# What does RsfS want from a nanobody?

A tryptophan lies on a strand of the target, ribosomal silencing factor RsfS from Chloroflexota, in a site that also takes in helices and acidic loops.

Target sequence: MFIFVQNKEIILDTGKIARLIVDIAADKKAVDIVLLDIGKVTTLADYFVICEGNSDRQIKSIDEGIRKGLKEKDVKMLYHEGIAKSGWVLIDYGDIIVHIFSPEKREYYQLEALWRDATTLLKML

Starting nanobody: QVQLQESGGGLVQPGGSLRLSCAASGSISGIYMNGWYRQPPGKQREWVATIFAGGPPIYADSVKGRFAISRDNAKNTVYLQMNDLKPEDTAVYYCNAREGRQRSWGQGTQVTVSS

Here is the predicted structure of the unmutated complex.
């Protein structure tokens, strides 16, 4: 039956998309990249990708790189909020939420700590 | 599915203040993202502010320092305090909440800044 296979492929495709986001962030020299599997503990999303840029310019480069790379793969962005100058950019892909922080905002928010029951799939310094 | 109702809009002079409320009905304590958008006359809806549970809010450049989003979990209400209002702030203001993977939206409240 076609429906069950699509649900399984959507889950696998989401994980591949999340890892693509990590790869792009790393290519743009983001630091402390964390991929969290939150789908087991909340209905908010399947994954968070959380990373850090050391300057407004780098945060913008990470943000633009992720959005461009996912657009090339026909992954639709639902919402784009925040700005690099404020030290927090949020990109909402539905099943995946991407957070790009300045060091100061990452320390202040500590979003990883809110999801301490989540599985860390990948951590890249 | 959460239902949202905005209130507190109206006519105000430049330099004035308004406080918008976004009351949530139905569930939930599990809503981790709330926001405000606005649609100026003849323009597309634009992002104003977002508050993520457990963290400080983020704002569009055009409102930073003048607007403050806040959340009262006990009342299941999100607020937008708008100070030093300018004619450019004239718009229908919409609140949203991210319930699961989708956003729920209110019906909107009109804010008009005119002398």
């Amino acid at each position: 039956m076609f429906i069950f296979v699509q649900n399984k492929e959507i889950i696998l495709d989401t994980g591949k998309i999340a890892r693509l986001i990590v790869d792009i962030a790393a290519d743009k020299k983001a630091v402390d990249i964390v991929l969290l599997d939150i789908g087991k503990v909340t209905t908010l999303a399947d994954y968070f990708v959380i990373c850090e840029g050391n300057s407004d310019r780098q945060i913008k480069s990470i943000d633009e790189g992720i959005r461009k790379g996912l657009k090339e793969k026909d992954v639709k962005m639902l919402y784009h909020e925040g700005i690099a100058k404020s030290g927090w950019v949020l990109i909402d892909y539905g099943d995946i939420i991407v957070h790009i922080f300045s060091p100061e905002k990452r320390e202040y928010y500590q979003l990883e700590a809110l999801w301490r029951d989540a599985t860390t799939l990948l951590k890249m310094l | 599915q959460v239902q949202l109702q905005e209130s507190g809009g109206g006519l105000v002079q430049p330099g004035g203040s308004l406080r918008l409320s976004c009351a949530a009905s139905g569930s939930i304590s599990g809503i981790y993202m709330n926001g405000w958008y606005r649609q100026p006359p003849g323009k597309q809806r634009e992002w104003v502010a977002t508050i993520f549970a457990g963290g400080p809010p983020i704002y569009a450049d055009s409102v930073k320092g003048r607007f403050a989003i806040s959340r009262d979990n006990a009342k299941n209400t999100v607020y937008l305090q708008m100070n030093d209002l300018k004619p450019e702030d004239t718009a229908v203001y919409y609140c949203n909440a991210r319930e699961g993977r989708q956003r729920s939206w209110g019906q909107g409240t009109q804010v008009t800044v005119s002398s």

Structures and effects on binding all come from computation, with no experiment behind them. Each mutant is compared with its parent, the best design so far. Changed residues belong to the nanobody and the residues they touch to the target, numbered sequentially along each chain rather than by an antibody scheme.

## Mutant 1

In CDR2, Phe52 packs on the target's Trp88, His99 and Leu111, while Gly55 has no steady contact. Do Phe52 to Ile and Gly55 to Asn make binding tighter, looser or the same?

Looser, by prediction, so the parent stays. Asn55 reaches Trp88 and Tyr109, but Ile52 keeps only Trp88. A branched side chain probably spans this patch less well than a ring.

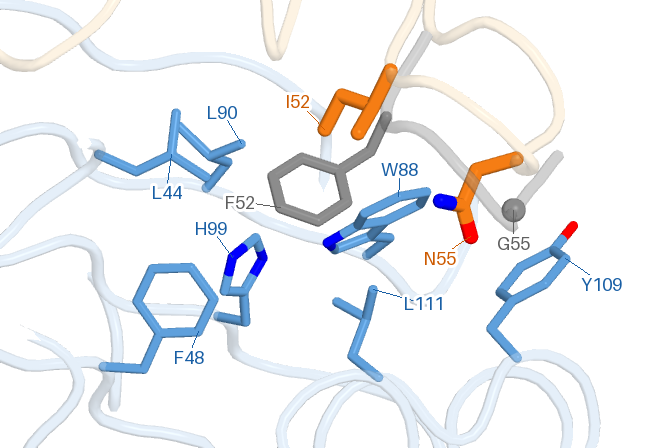
Phe52 to Ile and Gly55 to Asn near Trp88, His99 and Tyr109, with old side chains gray, new ones orange and target residues blue. The close-ups each come from a single predicted structure, whose polar contacts are dashed; the discussion ignores those that don't recur across predictions.

## Mutant 2

In CDR3, Gly100 grazes Thr43 and Leu44. Arg101 hydrogen-bonds to the backbone of Thr43 and Ala45 and forms salt bridges with Asp46 and Asp95. Which way does binding move with Gly100 to Asp and Arg101 to Lys?

Predicted binding improves, and this becomes the parent. Asp100 packs on Thr43. Lys101 keeps both salt bridges, and its backbone bonds to that of Leu44. Lysine may let the loop sit better while retaining the charge, though either change could be responsible.

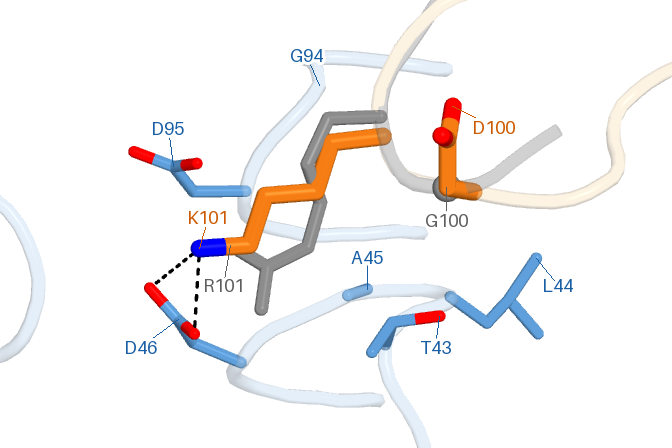
Arg101 to Lys and Gly100 to Asp beside Thr43, Leu44, Asp46 and Asp95.

## Mutant 3

Pro56 rests on Tyr109, Asp100 on Thr43, and Lys101 pairs with the two aspartates. Would Pro56 to Ile, Asp100 to Gln and Lys101 to Tyr hurt binding?

Yes, they are predicted to hurt. Ile56 still meets Tyr109, but Gln100 only brushes the target. Tyr101 hydrogen-bonds to Asp46 yet cannot form salt bridges, a likely cost between two acidic residues.

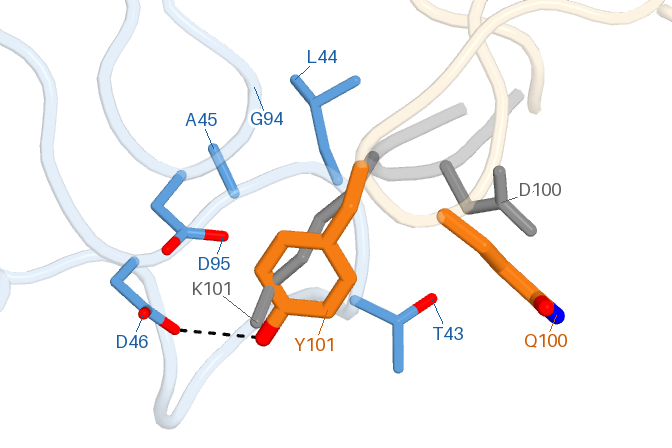
Lys101 to Tyr and Asp100 to Gln near Thr43, Asp46 and Asp95.

## Mutant 4

Tyr32 in CDR1 packs on Leu44, Phe48, Ile97 and Trp115 and hydrogen-bonds to His99. Thr50 bonds to Glu81, and Lys101 holds the aspartates. Does a mutant with Tyr32 to Ile, Thr50 to Tyr and Lys101 to Arg outperform the parent?

No, its modelled binding is far weaker. Tyr50 keeps Glu81 and adds Trp88, while Arg101 keeps the salt bridges but loses the backbone bond to Leu44. Ile32 touches only Leu44 and Trp115, so a poorly filled hydrophobic pocket is one plausible cause.

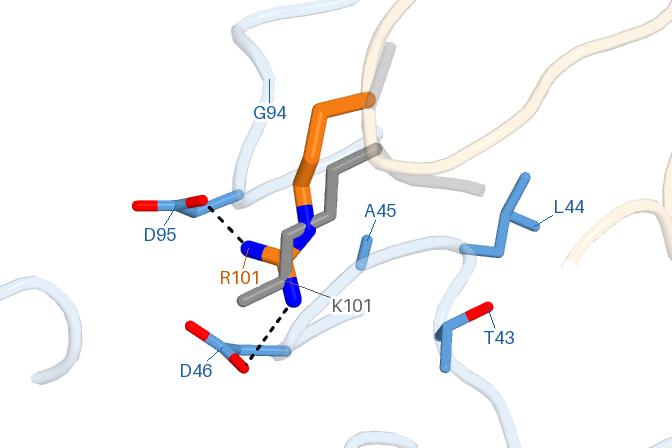
Lys101 to Arg beside Leu44, Ala45, Asp46 and Asp95.

## Mutant 5

Met33 packs on Leu90, Gly54 has no steady partner, and Pro56 lies against Tyr109. Would Met33 to Phe, Gly54 to Asn and Pro56 to Gly disrupt binding?

No, they enhance predicted binding, and all three carry forward. Phe33 stays on Leu90, Asn54 hydrogen-bonds to the backbone of Tyr109, and Gly56 makes only glancing contact. The new bond may anchor CDR2, with glycine giving it room, but no change is tested alone.

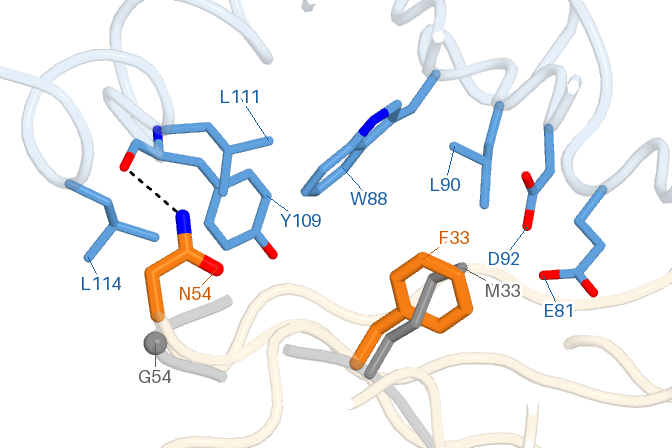
Met33 to Phe and Gly54 to Asn near Leu90, Tyr109 and Leu111.

## Mutant 6

Tyr32 now packs on Leu44, Phe48, Ile97, His99, Leu111 and Trp115, still bonding to His99. Tyr59 skims Ile83. What is the verdict on Tyr32 to Phe with Tyr59 to Trp?

Much looser, according to the prediction. Phe32 loses the hydrogen bond along with Ile97 and Leu111, and Trp59 finds no steady contact. The hydroxyl probably helps seat the ring, although Trp59 may share the blame.

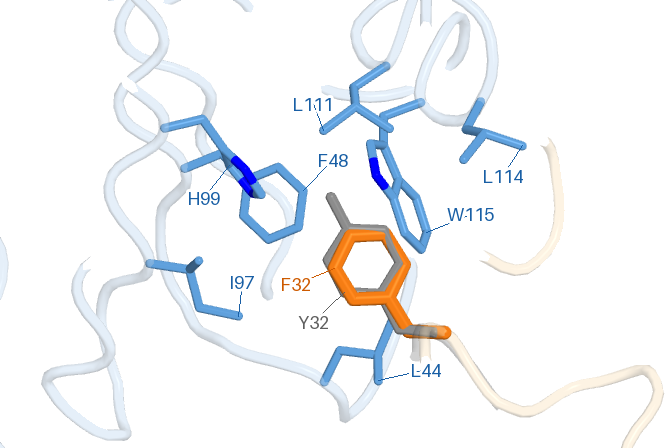
Tyr32 to Phe among Leu44, Phe48, Ile97, His99 and Trp115.

## Mutant 7

Asn54 bonds to the backbone of Tyr109, and the nanobody's Glu99 just reaches Leu44. In which direction do Asn54 to Asp and Glu99 to Lys take binding?

Sharply downward in the model. Neither new residue holds a steady contact, and the nanobody's Tyr32 loses Trp115. Aspartate resembles asparagine in shape but lacks its hydrogen-bond donor, which may explain the lost backbone bond.

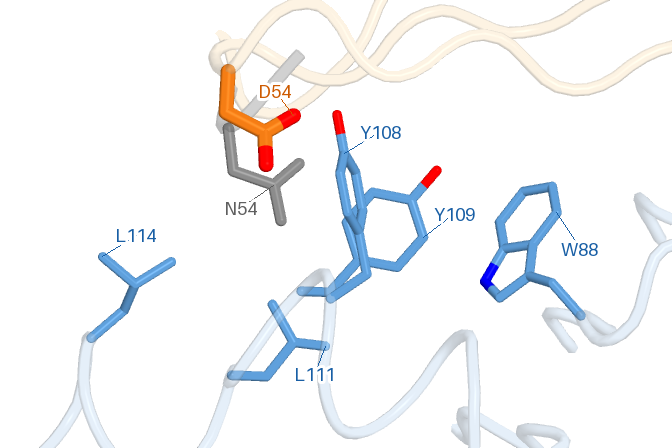
Asn54 to Asp near Tyr109, Leu111 and Leu114.

## Mutant 8

Asn54 has its backbone bond, Gly56 grazes Trp88 and Tyr109, and Asp100 now only brushes Thr43 and Leu44. Would Asn54 to Ser, Gly56 to Thr and Asp100 to Ser hurt?

Yes, the expected loss is large. Thr56 packs on Tyr108 and Tyr109, and Ser100 stays peripheral, but Ser54 has no steady partner. Serine can donate a hydrogen bond, yet may be too short to make this one.

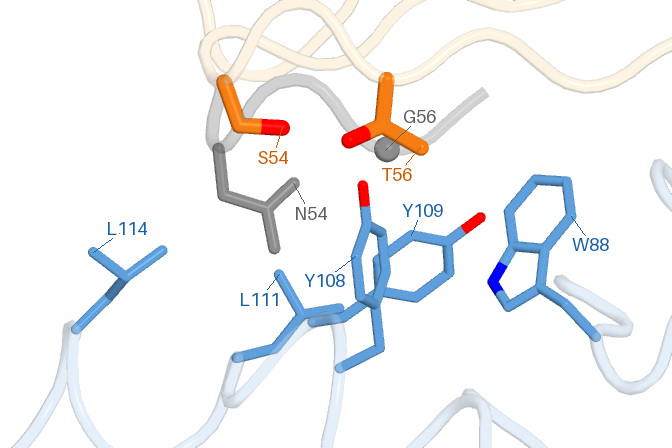
Gly56 to Thr and Asn54 to Ser beside Tyr108 and Tyr109.

## Mutant 9

Tyr32 fills its pocket, and Phe52 covers Trp88, Leu90 and His99. Arg98 bonds to the backbone of Leu44 and Gly94 and forms a salt bridge with Asp92. Can Tyr32 to Trp, Phe52 to Trp and Arg98 to His beat the parent?

No, predicted binding falls far short. The model cannot place this mutant reliably, so its contacts are unknown. Two larger rings might crowd the area around His99, and histidine lacks arginine's reach and dependable charge.

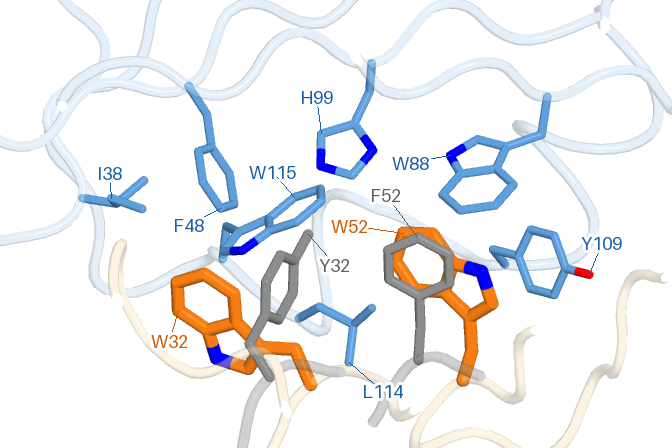
Tyr32 to Trp and Phe52 to Trp with Phe48, Trp88, His99 and Trp115.

## Mutant 10

Phe33 sits on Leu90, while Arg98 ties together Leu44, Asp92 and Gly94 and packs on Ile97. Would Phe33 to Tyr and Arg98 to Val disrupt binding?

Yes, severely, the calculation suggests. Tyr33 trades Leu90 for Glu81, Val98 has no steady contact, and several framework contacts shift. A short, nonpolar valine cannot replace arginine's polar network, which is probably much of the cost.

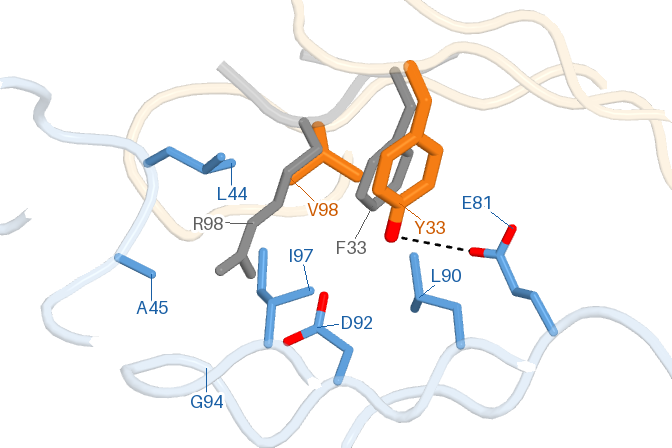
Arg98 to Val and Phe33 to Tyr near Leu44, Glu81, Leu90 and Asp92.

## Mutant 11

Tyr32 bonds to His99, Gly55 has no steady partner, and Ile58 packs on Glu81, Gly82 and Trp88. Is binding tighter, looser or unchanged with Tyr32 to Phe, Gly55 to Tyr and Ile58 to Phe?

It is computed to be looser. Phe32 loses His99, but Tyr55 bonds to that histidine and packs on Tyr109, Leu111 and Leu114. Phe58 lies on Trp88 and Tyr109, and the nanobody's Asn54 loses its backbone bond. The drop is smaller than in mutant 6, perhaps because Tyr55 partly replaces the missing hydroxyl.

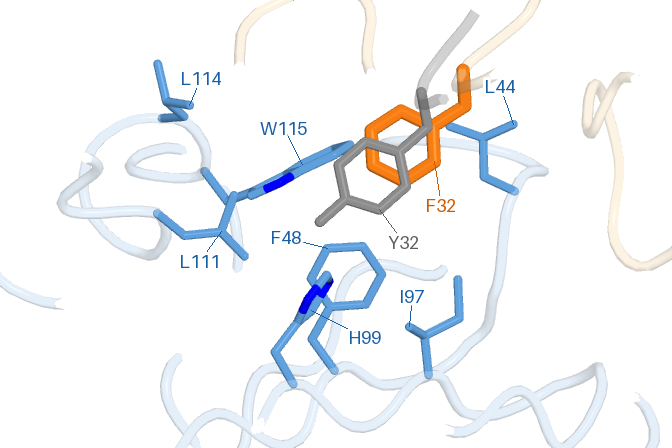
Tyr32 to Phe near Phe48, Ile97, His99 and Trp115.

## Mutant 12

Tyr32, Phe33 and Phe52 together cover a largely hydrophobic surface that includes Phe48, Trp88 and Leu90. Where does binding go with Tyr32 to Phe, Phe33 to Ser and Phe52 to Asp?

Predicted binding deteriorates greatly, and no trustworthy arrangement of the complex emerges. Replacing two rings with small polar groups, one of them charged, presumably leaves this surface poorly covered.

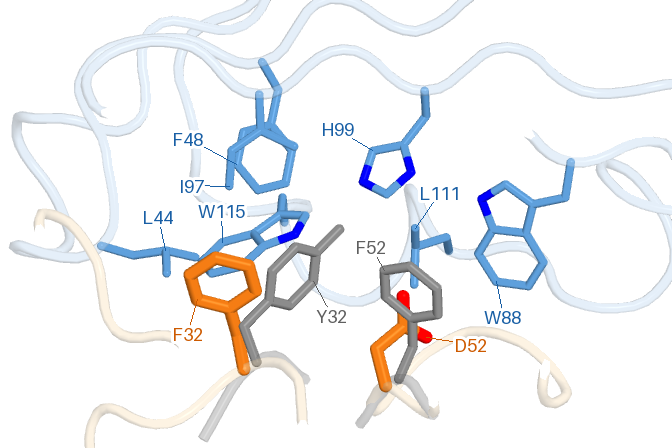
Tyr32 to Phe and Phe52 to Asp, laid onto the parent's pose near Phe48, Trp88 and His99.

## Mutant 13

Phe52 packs on Trp88, Leu90 and His99. Arg103 lies on Tyr79 and forms salt bridges with Glu81 and Asp92. Would Phe52 to Leu and Arg103 to Val harm binding?

Yes, substantial harm is predicted. Leu52 only skims Trp88 and Leu111, while Val103 packs on Leu78 and Tyr79 without either salt bridge. The nanobody's Phe33 and Tyr37 gain contacts with Tyr79, which apparently cannot make up for the lost ring and charge.

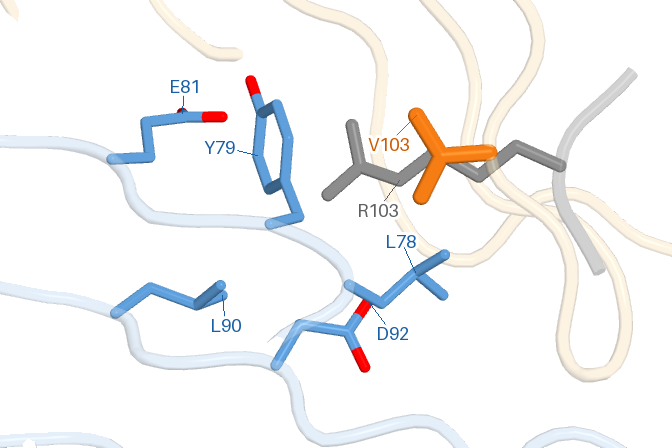
Arg103 to Val beside Leu78, Tyr79, Glu81 and Asp92.

## Mutant 14

Ala53 grazes Leu114, Pro57 rests on Tyr109, and Ile58 packs on Glu81, Gly82 and Trp88. Does a mutant with Ala53 to Ile, Pro57 to Thr and Ile58 to Met outperform the parent?

Yes, it does in the model, and it becomes the new parent. Ile53 and Thr57 touch the target only lightly, Met58 keeps the same partners, and the nanobody's Thr50 loses its bond to Glu81. These contacts do not explain the gain.

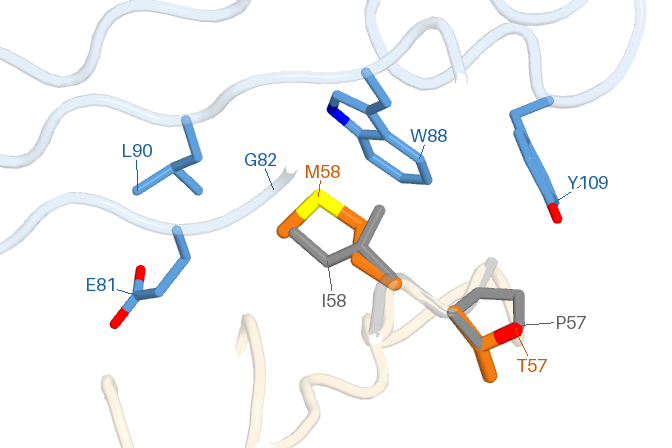
Ile58 to Met and Pro57 to Thr near Glu81, Trp88 and Tyr109.

## Mutant 15

Tyr32 and Phe52 both meet His99, and Met58 lies across Glu81, Gly82 and Trp88. Would Tyr32 to Trp, Phe52 to Leu and Met58 to Arg disturb binding?

Yes, predicted binding suffers badly, and the nanobody's placement is too uncertain to read contacts from. Trp32 and Leu52 each appeared in an earlier, much weaker mutant, which hints that ring size and shape matter at both positions.

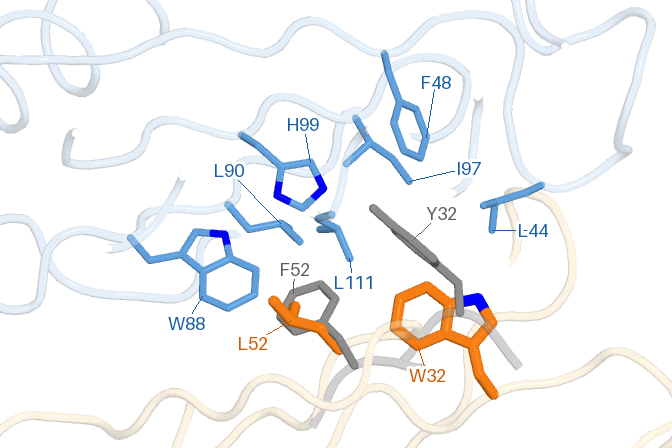
Tyr32 to Trp and Phe52 to Leu, laid onto the parent's pose near Phe48, Trp88 and His99.

## Mutant 16

Tyr32 occupies its pocket, while Glu99 and Asp100 both brush Leu44. Do Tyr32 to Phe, Glu99 to Met and Asp100 to Ile tighten binding, loosen it or leave it alone?

Modelled binding is far looser. Phe32 touches only Ile38, Phe48 and Trp115, Met99 grazes Asp46, and Ile100 packs on it. The nanobody's Arg98 and Lys101 both lose their bonds to the backbone of Leu44, suggesting that CDR1 and CDR3 have slipped.

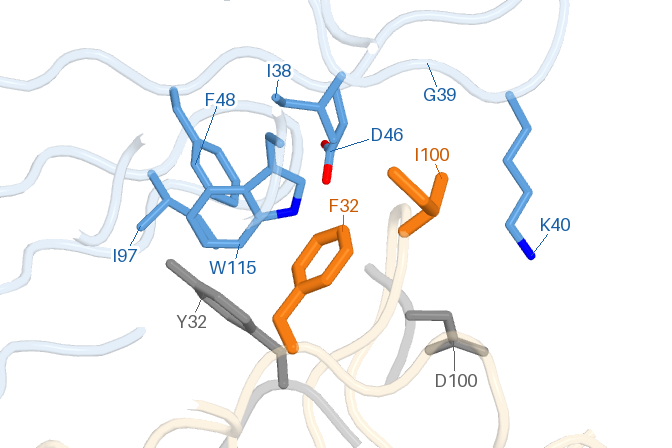
Tyr32 to Phe and Asp100 to Ile near Ile38, Asp46, Phe48 and Trp115.

## Mutant 17

Asn54 bonds to the backbone of Tyr109 and packs on Leu111, while Gly56 skims Trp88 and Tyr109. Which way do Asn54 to Phe and Gly56 to Arg move binding?

Steeply downward, by prediction, so both are discarded. Phe54 packs on Leu111 and Leu114, Arg56 on Tyr108 and Tyr109, and the backbone of the nanobody's Thr57 bonds to Tyr109. Even so, the added bulk seems a poor trade for asparagine's hydrogen bond.

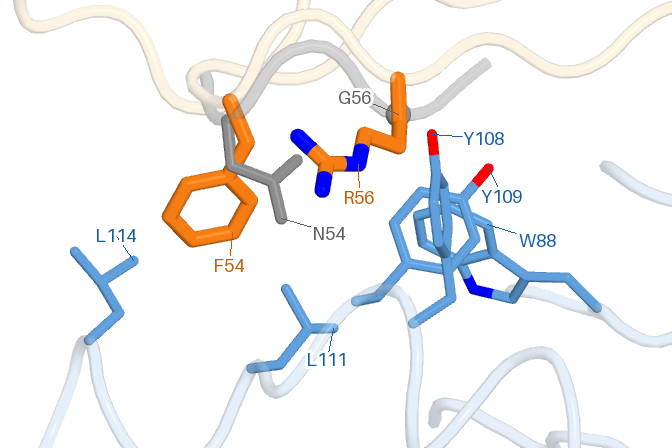
Asn54 to Phe and Gly56 to Arg beside Tyr108, Tyr109, Leu111 and Leu114.

## What does this target want?

The best design is mutant 14, which carries the changes from mutants 2 and 5 as well as its own. Its interface is modelled with confidence, and its predicted binding is far better than the starting nanobody's.

Final sequence: QVQLQESGGGLVQPGGSLRLSCAASGSISGIYFNGWYRQPPGKQREWVATIFINGGTMYADSVKGRFAISRDNAKNTVYLQMNDLKPEDTAVYYCNAREDKQRSWGQGTQVTVSS

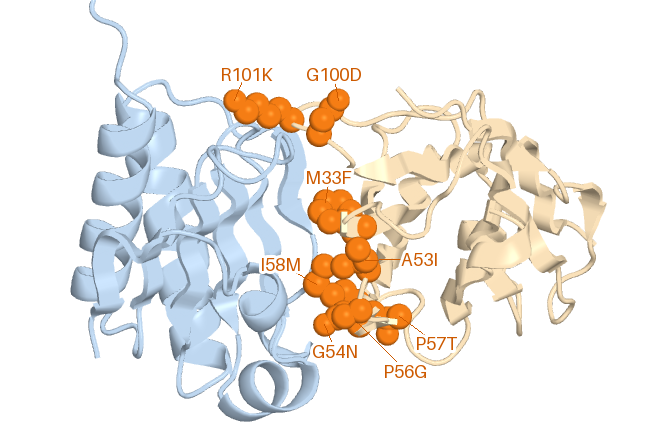
The final complex, with the target pale blue, the nanobody pale orange and side chains that differ from the start as orange spheres.

Because the changes came in groups, the evidence for any one position is indirect. The predictions favor an aromatic center on the nanobody: Tyr32 in the hydrophobic pocket with its hydroxyl on the target's His99, Phe52 across Trp88, Leu90 and His99, and Phe33 on Leu90. In CDR2 they favor Asn54 bonding to the target's Tyr109 backbone, a small Gly56, and Met58 against Trp88.

In CDR3 they favor long, positive side chains, with Arg98 facing the target's Asp92, Lys101 between Asp46 and Asp95, and Arg103 reaching Glu81 and Asp92. The framework supports these, with Tyr37 and Trp47 on the target's Glu81 and Trp105 on Tyr79.

The predictions argue against removing those charges, resizing the rings at 32 and 52, dropping the Tyr32 hydroxyl or replacing Asn54, even when the substitute picks up new packing.